# Reshaping a nanobody's contacts with a DUF1232 protein

A helical aspartate stood out in the target, a DUF1232 domain-containing protein from a Myxococcales bacterium: in the starting model, a nanobody arginine reached past several backbone groups to pair with it. Every structure and outcome here came from computation, with nothing measured.

Target sequence: MALSQHASELFDSLCKDFEPVHLIHLKDEMRAQLDNFREAANEHEMLPIDLAQELHDKLNVLFRQMGTYSPEQQRLVVGAARYFVSEQDEYPDTETILGLDDDVSVFNHVVALLGRDDLRMHY

Starting nanobody: EVQLVESGGGLVQPGGSLRLSCVGSGRGVRYYAMGWYRQAPGQEPEFLARITYSLFAIYADSVKGRFTISRDLAKSTVYLQMDYLKPEDTAVYYCNAARRFDPNRAWGQGTQVTVSS

This is the structural model for those sequences.
């Protein structure tokens, strides 16, 4: 449940304002990232494809409900989505290139702040 | 594979402006994060800016407020607007494309920017 210092700092930098049209592109990017993860997983037998699918689907649940959140809460949702889609590590190691542990931790952090523990992910 | 072609470099006086362009081509290039690095002689490459498909921009502290990255998704082109240029901005500027979960990165050939008094 707790974020690492690195994940927390990166996530905070991603929780920025957005234009409504950028949400459309961000949703497309989330789907493209899931597809990219699946393509990468065809080369690596240990990849958690079901976890990536669940993360993508639950991010979309939050996106569908975007209008029900405060502006501050909306930035958190966008931050979690940006965390999933963004190239974030200039020095990736093998364990983090295809890992989703930080992504799930970020997502769980956001849903806790939204009071949406019904969406919490387990891995 | 993704290919990148930079343009727009040149000679400019201190305080001047330049706009660099990077045209990407290849399968899936629209979903790559595209950005700019620079390398001065004898230095390691320095990250400057990156922009995602969803148009979220990230900047190095060294260039915030002076450089602006933008992206025309229809043209598969990323721009770096450089304002208030200083002699220390003199370097070869490289376009880069990267995609999360893909260790292969694409680099352009570079374009020289020279700022001289």
């Amino acid at each position: 449940m707790a974020l690492s210092q690195h994940a927390s700092e990166l996530f905070d930098s991603l929780c920025k304002d957005f234009e409504p049209v950028h949400l459309i592109h961000l949703k497309d990017e989330m789907r493209a990232q899931l597809d990219n993860f699946r393509e990468a997983a065809n080369e690596h037998e240990m990849l958690p494809i079901d976890l990536a699918q669940e993360l993508h689907d639950k991010l979309n649940v939050l996106f569908r409900q975007m209008g029900t959140y405060s502006p501050e809460q909306q930035r958190l949702v966008v931050g979690a989505a940006r965390y999933f889609v963004s190239e974030q590590d200039e020095y990736p190691d093998t364990e983090t290139i295809l890992g989703l542990d930080d992504d799930v931790s970020v997502f769980n952090h956001v849903v806790a702040l939204l009071g949406r523990d019904d969406l919490r992910m387990h891995y | 594979e993704v290919q990148l072609v930079e343009s727009g470099g040149g000679l400019v006086q201190p305080g001047g402006s330049l706009r660099l362009s990077c045209v990407g081509s290849g399968r899936g290039v629209r979903y790559y994060a595209m950005g700019w690095y620079r390398q001065a002689p004898g230095q390691e490459p320095e990250f400057l800016a990156r922009i995602t498909y969803s148009l979220f921009a990230i900047y190095a502290d060294s260039v915030k407020g002076r450089f602006t990255i933008s992206r025309d998704l229809a043209k598969s082109t990323v721009y770096l607007q450089m304002d208030y240029l200083k002699p220390e901005d003199t370097a070869v500027y490289y376009c880069n494309a990267a995609r999360r979960f893909d260790p292969n990165r694409a680099w352009g050939q570079g374009t020289q920017v020279t700022v001289s008094s």

Numbering runs sequentially along each chain, without an antibody scheme. That pair was the target's Asp103 and the binder's CDR3 Arg100. Nearby, CDR1 touched the target's Ala32, while CDR2 ran from Leu14 to Glu29 and also met Arg82. Each variant was made from, and compared with, the best design so far, called the template. Swapped residues always belong to the binder.

## The CDR3 tip and its partners in CDR2

The variant with isoleucine in place of Phe101 was predicted to bind about as well as the template, which stayed unchanged. The CDR3 phenylalanine had lain against the target's Gln33, Phe37, Ile97, Leu98 and Leu100. Isoleucine kept Phe37 and Ile97 and added Ala40, suggesting that this greasy patch did not require a ring.

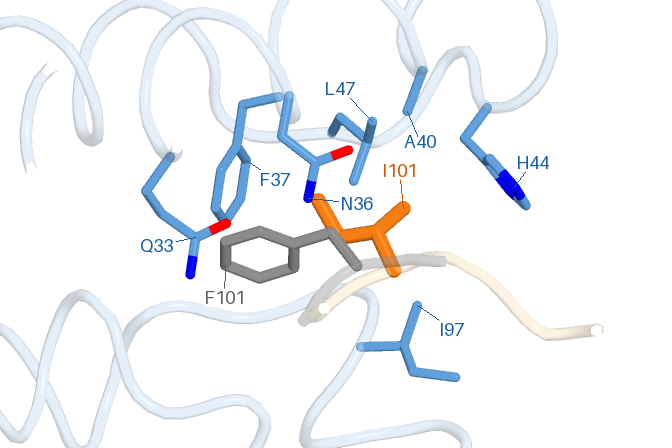
Isoleucine in place of Phe101 near target Phe37, Ala40 and Ile97, with the old side chain gray, the new one orange and target residues blue. The close-ups each come from a single predicted structure, whose polar contacts are dashed; the text counts only contacts that most of the models share.

Swapping in glycine in place of Arg100 and lysine in place of Phe101 made a far weaker predicted binder, with no reliable placement on the target. The pair removed the Asp103 salt bridge and brought charge to a nonpolar patch; either could have been responsible.

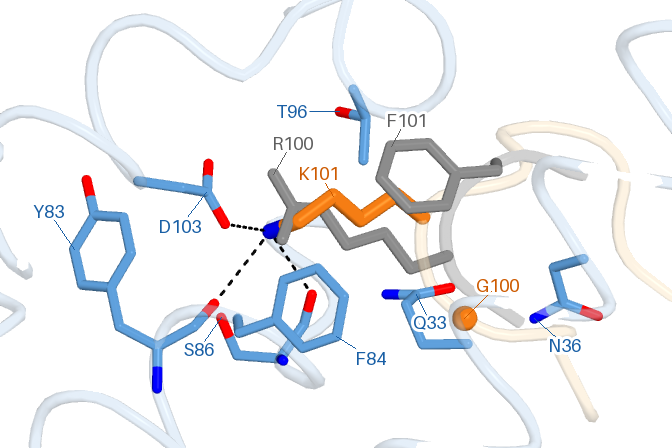
Glycine and lysine in place of Arg100 and Phe101, with target Gln33, Asn36 and Asp103.

For tyrosine in place of both Leu55 and Phe101, predicted binding was higher. In CDR2, Tyr55 kept the leucine's contact with target His22 and added His25, while Tyr101 met target Asn36, Phe37, Ala40 and Leu98. The binder's Arg50 also gained a salt bridge to Glu87. Neither swap could be credited alone, and both entered the template.

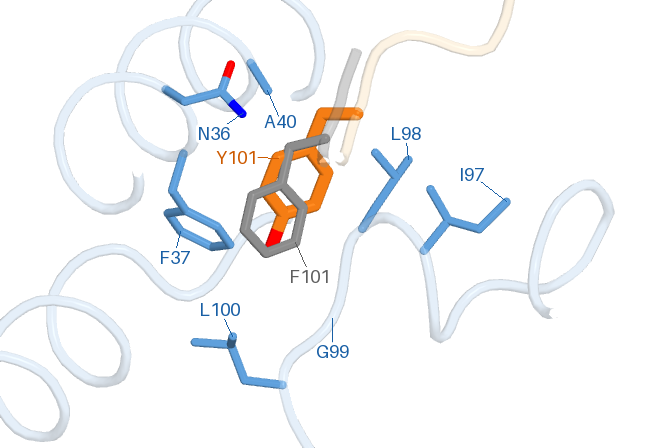
Tyrosine in place of Phe101, with target Asn36, Phe37, Ala40 and Leu98.

## CDR1, CDR2 and the target's acidic residues

With tryptophan in place of Tyr31 and isoleucine in place of Tyr53, modelled binding was severely compromised. CDR1's Trp31 kept target Ala32 and added Asp28, but CDR2's Ile53 retained only Glu29, where tyrosine had also covered His25 and Asp28. That shrunken footprint was a plausible cause, though the swaps were not separated.

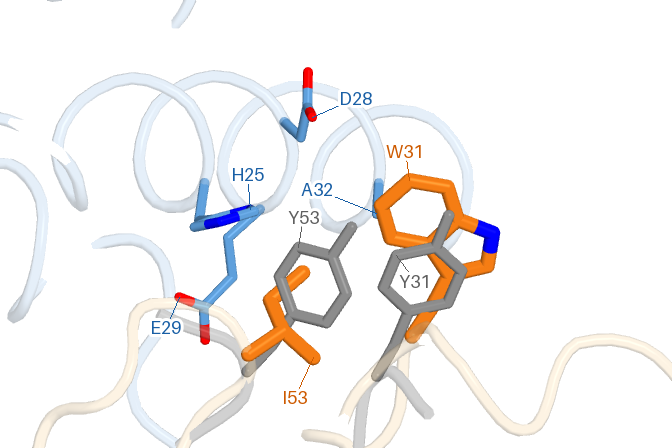
Tryptophan and isoleucine in place of Tyr31 and Tyr53, with target His25, Asp28, Glu29 and Ala32.

Next came histidine in place of Arg50, and predicted binding was greatly diminished by it. The CDR2 arginine had formed a salt bridge with target Glu87, which histidine only grazed. Shorter and mostly uncharged, histidine was probably a poor partner for this acidic loop.

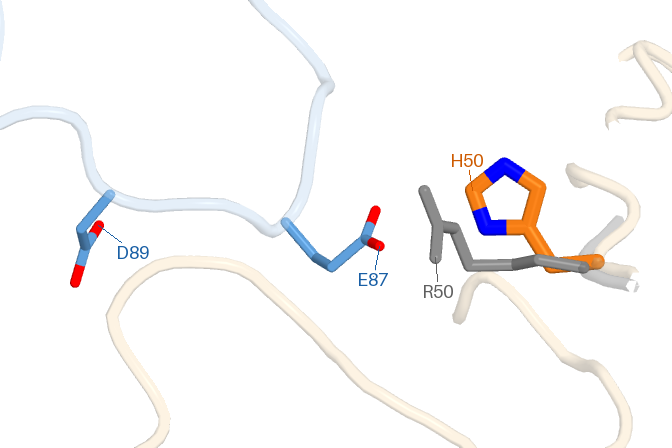
Histidine in place of Arg50, with target Glu87 and Asp89.

Introducing serine in place of Tyr31 and glutamate in place of Arg50 was expected to lower binding sharply, and no convincing complex emerged. Serine removed the ring beside target Ala32, and glutamate put a negative charge where Glu87 had found a positive one. Their separate costs were unclear.

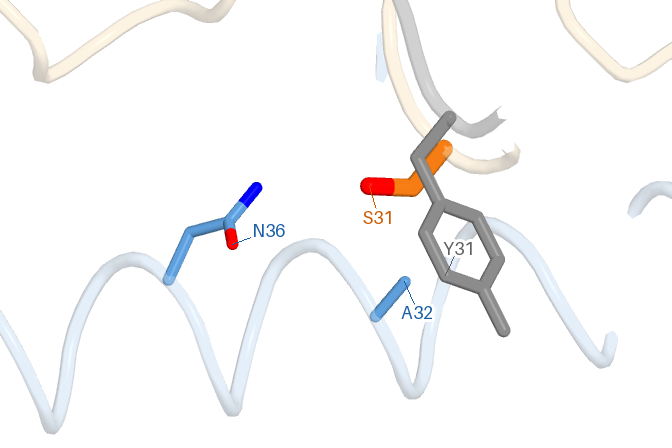
Serine in place of Tyr31, with target Ala32 and Asn36.

The variant with histidine in place of Ala98 was predicted to bind far less avidly than the template. Both side chains touched target Glu87 from CDR3, but with histidine present, the binder's Arg50 lost its salt bridge to that residue. The larger ring may have crowded the arginine out.

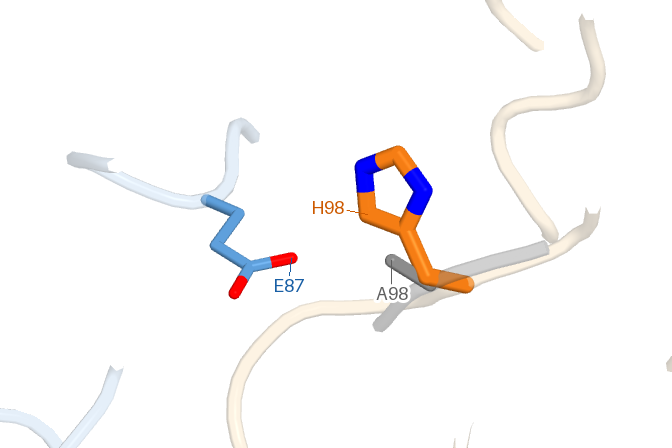
Histidine in place of Ala98, with target Glu87.

## The CDR2 aromatics and the CDR3 loop

Swapping in leucine in place of Phe56 left a weaker predicted binder. The CDR2 ring had spanned target Leu14, Lys16 and Arg82, whereas leucine reached only Arg82. Lysine and arginine have long carbon stems that can lie against a flat ring, so greasiness alone may have been insufficient.

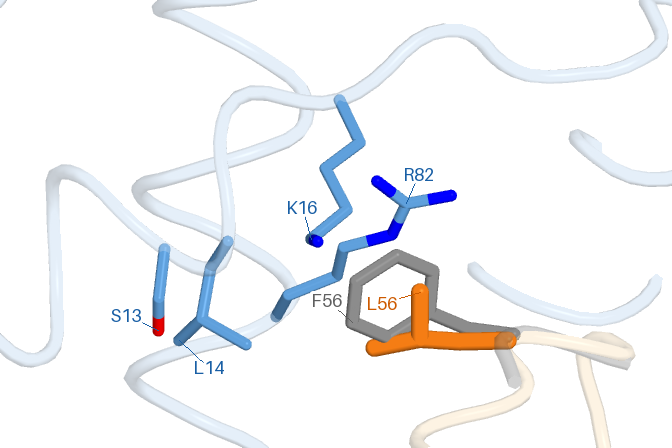
Leucine in place of Phe56, with target Leu14, Lys16 and Arg82.

For lysine in place of Tyr55 with phenylalanine in place of Tyr101, computed binding was much lower. Lys55 kept target His22 but lost His25, and Phe101 touched only Gln33 and Phe37. The binder's Arg50 also lost its Glu87 salt bridge, leaving several possible causes.

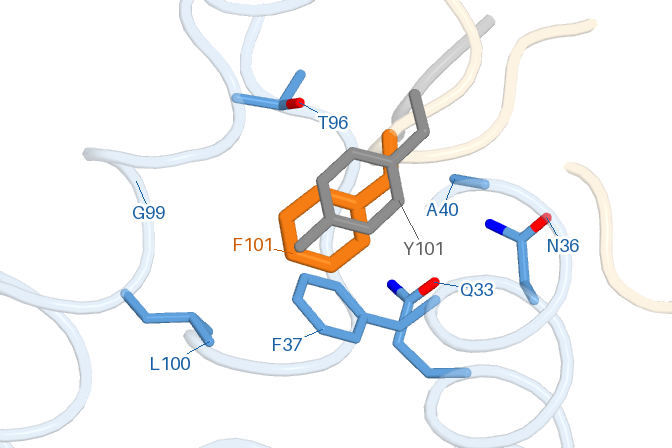
Phenylalanine in place of Tyr101, with target Gln33, Asn36, Phe37 and Ala40.

With leucine in place of Arg100, binding was expected to be badly compromised; the model found no dependable docking. In the template, the arginine paired with target Asp103 and hydrogen-bonded to the backbone of Tyr83, Phe84 and Ser86. A hydrocarbon side chain could do neither.

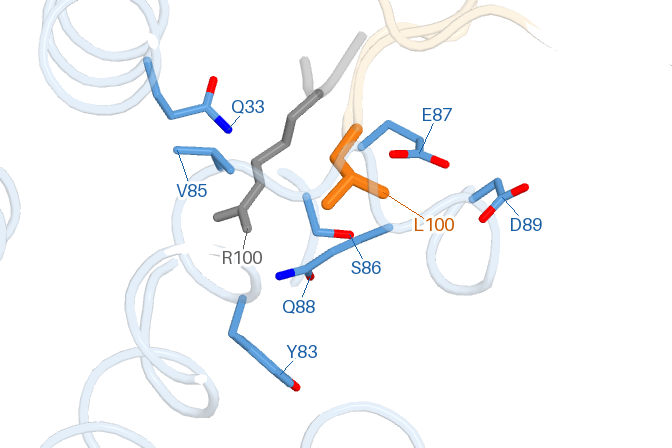
Leucine in place of Arg100, laid onto the earlier design's pose, with target Tyr83, Ser86 and Glu87.

Tryptophan in place of Arg100 was examined next, and predicted binding was again steeply diminished, with no trustworthy pose. Tryptophan offered bulk and a hydrogen-bond donor but no charge for target Asp103, suggesting that filling the space was not enough.

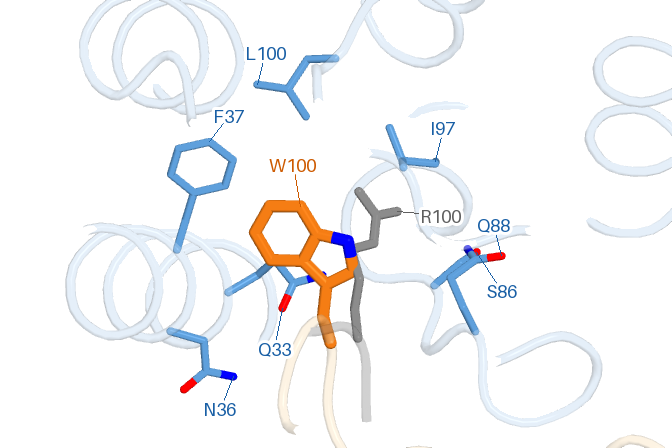
Tryptophan in place of Arg100, with target Gln33, Asn36, Phe37 and Ser86.

Introducing asparagine in place of Phe56 was predicted to lower binding greatly, and the complex became uncertain. A short polar amide presumably could not replace the ring's broad contact with target Leu14, Lys16 and Arg82.

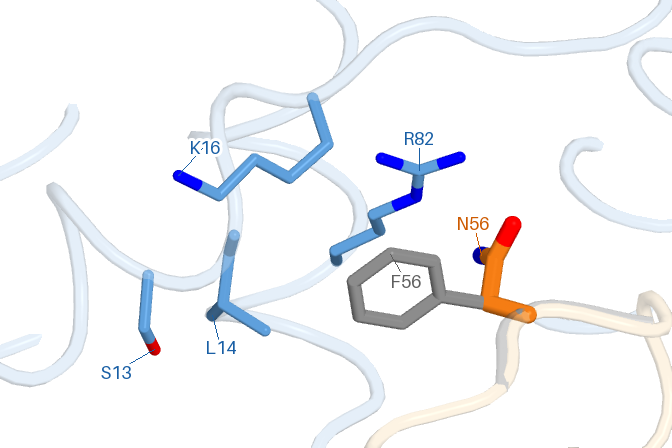
Asparagine in place of Phe56, laid onto the earlier design's pose, with target Leu14, Lys16 and Arg82.

The variant with arginine in place of Thr52 was predicted to bind less avidly than the template. The CDR2 threonine had only brushed target Glu29, whereas arginine formed salt bridges with Glu29 and Glu87 and a hydrogen bond to Val85's backbone. However, the binder's Arg99 and Arg100 lost contacts with Asn36, and Ala98 left Glu87. The new bonds may have come at the expense of CDR3's fit.

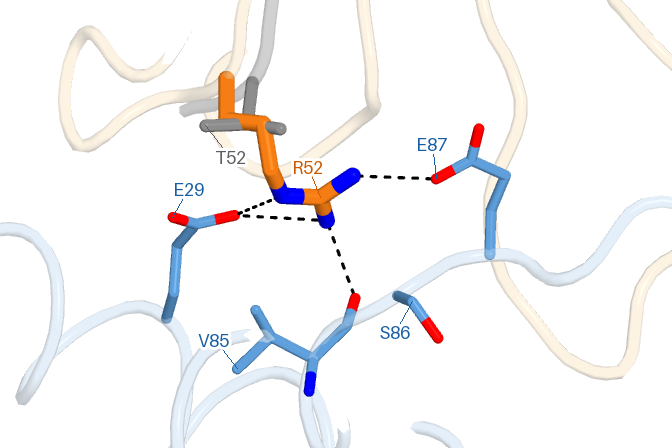
Arginine in place of Thr52, with target Glu29, Val85 and Glu87.

Swapping in alanine in place of Phe56 gave a much weaker predicted binder that could not be placed reliably. A lone methyl group probably left target Leu14, Lys16 and Arg82 uncovered.

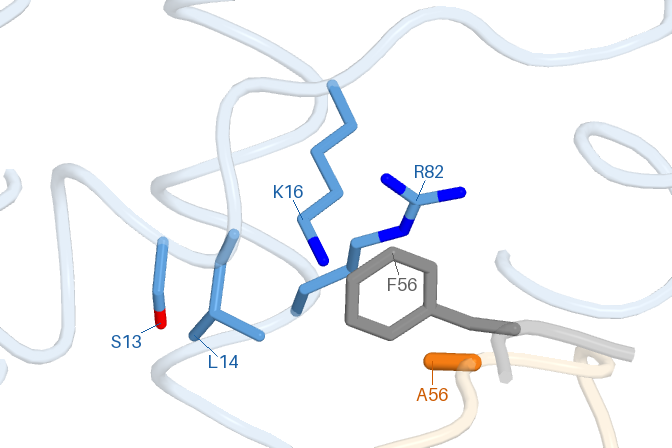
Alanine in place of Phe56, with target Leu14, Lys16 and Arg82.

For methionine in place of Phe56, modelled binding was far lower. Methionine kept target Leu14 and Arg82 but missed Lys16. The contacts did not explain why it fared worse than leucine, although every replacement here lacked both the ring and any clear contact with Lys16.

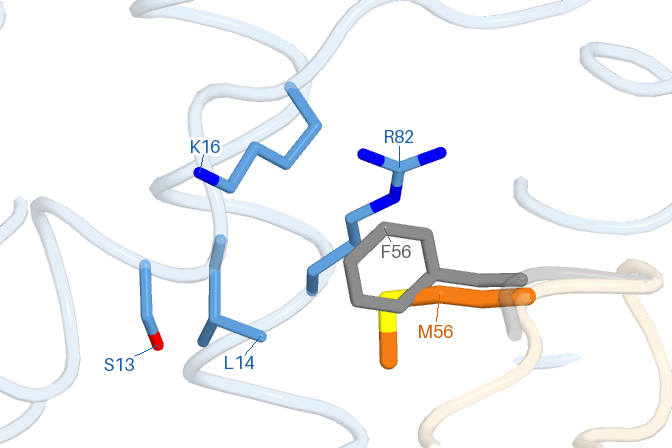
Methionine in place of Phe56, with target Leu14, Lys16 and Arg82.

With leucine in place of Tyr101, binding was expected to improve, and this swap joined the template. Leucine kept target Asn36, Phe37 and Leu98 while giving up Ala40. Next door, the binder's Arg100 gained contact with Phe37 and traded hydrogen bonds to the backbone of Tyr83 and Ser86 for one to Gly99. The smaller side chain may have let the loop settle more comfortably.

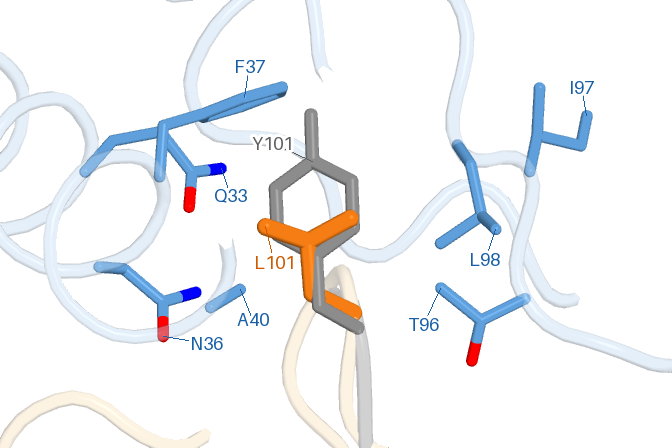
Leucine in place of Tyr101, with target Asn36, Phe37 and Leu98.

Tyrosine in place of both Arg100 and Arg105 was then examined. Predicted binding was heavily diminished, and no credible pose remained. These CDR3 arginines had paired with target Asp103 and Asp89, respectively. Since other swaps of Arg100 alone had been as damaging, this said little about Arg105.

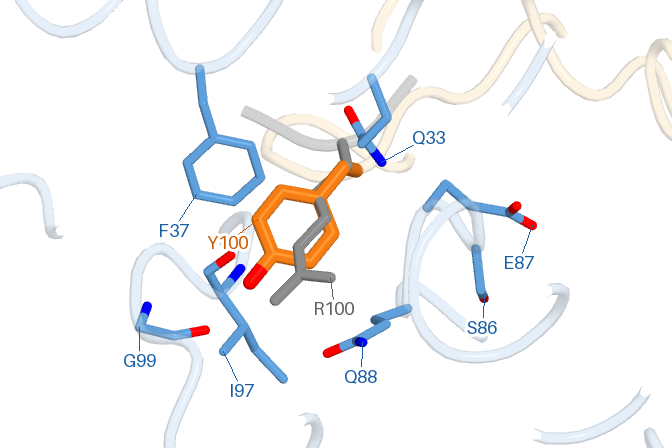
Tyrosine in place of Arg100, laid onto the earlier design's pose, with target Gln33, Phe37, Glu87 and Gly99.

## The CDR1 contact with target Ala32

Introducing arginine in place of Tyr31 was expected to lower binding drastically, leaving the docking unresolved. Tyrosine had rested on target Ala32, whose small nonpolar surface probably suited a ring better than a flexible, charged chain, even with Asp28 nearby.

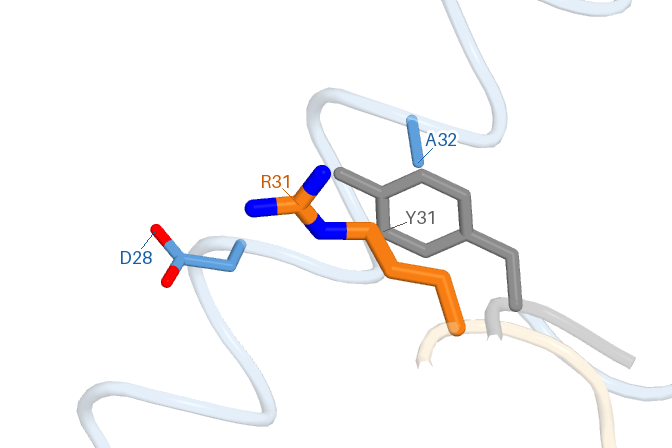
Arginine in place of Tyr31, with target Asp28 and Ala32.

The variant with serine in place of Tyr31 was predicted to bind far less avidly than the template. Serine scarcely reached target Ala32, and CDR3 lost hydrogen bonds from Arg99 to Ala32's backbone and from Arg100's backbone to Asn36. The ring may therefore have helped to seat the neighbouring loop.

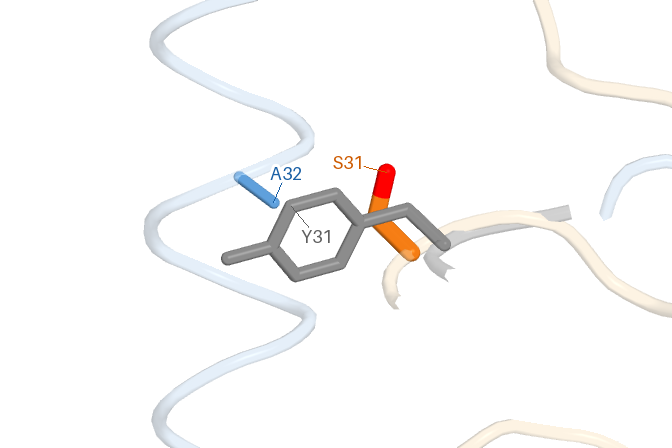
Serine in place of Tyr31, with target Ala32.

## The interface as a whole

The best design carried tyrosine in place of Leu55 and leucine in place of Phe101. It was predicted to bind far better than the starting nanobody, with a confidently modelled interface.

Final nanobody: EVQLVESGGGLVQPGGSLRLSCVGSGRGVRYYAMGWYRQAPGQEPEFLARITYSYFAIYADSVKGRFTISRDLAKSTVYLQMDYLKPEDTAVYYCNAARRLDPNRAWGQGTQVTVSS

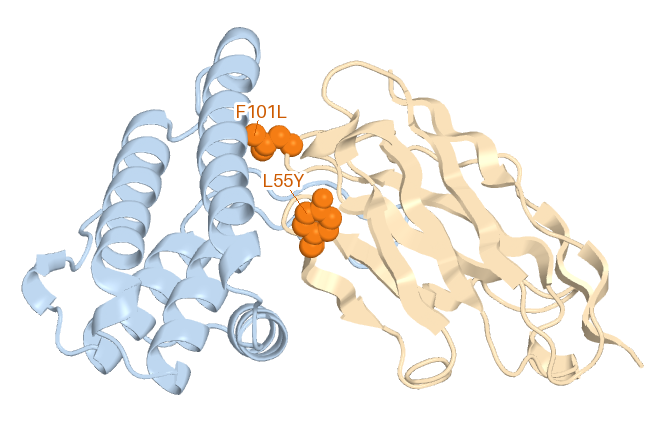
The final complex, with the target pale blue, the binder pale orange and side chains that differ from the start as orange spheres.

The predictions favored arginine at binder position 100, for target Asp103 and the nearby backbone, and at 50, for Glu87 and Glu90. They favored phenylalanine at 56, across Leu14, Lys16 and Arg82, and tyrosine at 31, on Ala32. Tyrosines at 53 and 55 suited the helix bearing His25, though they were tested only in paired swaps. Position 101 accepted several hydrophobic side chains against Phe37, with leucine preferred over tyrosine.

The predictions argued against removing those arginines, replacing the rings at 31 and 56 with small or flexible side chains, or adding bulk at 52 and 98 near Glu87. Even extra salt bridges brought no predicted benefit when CDR3 lost contacts in exchange.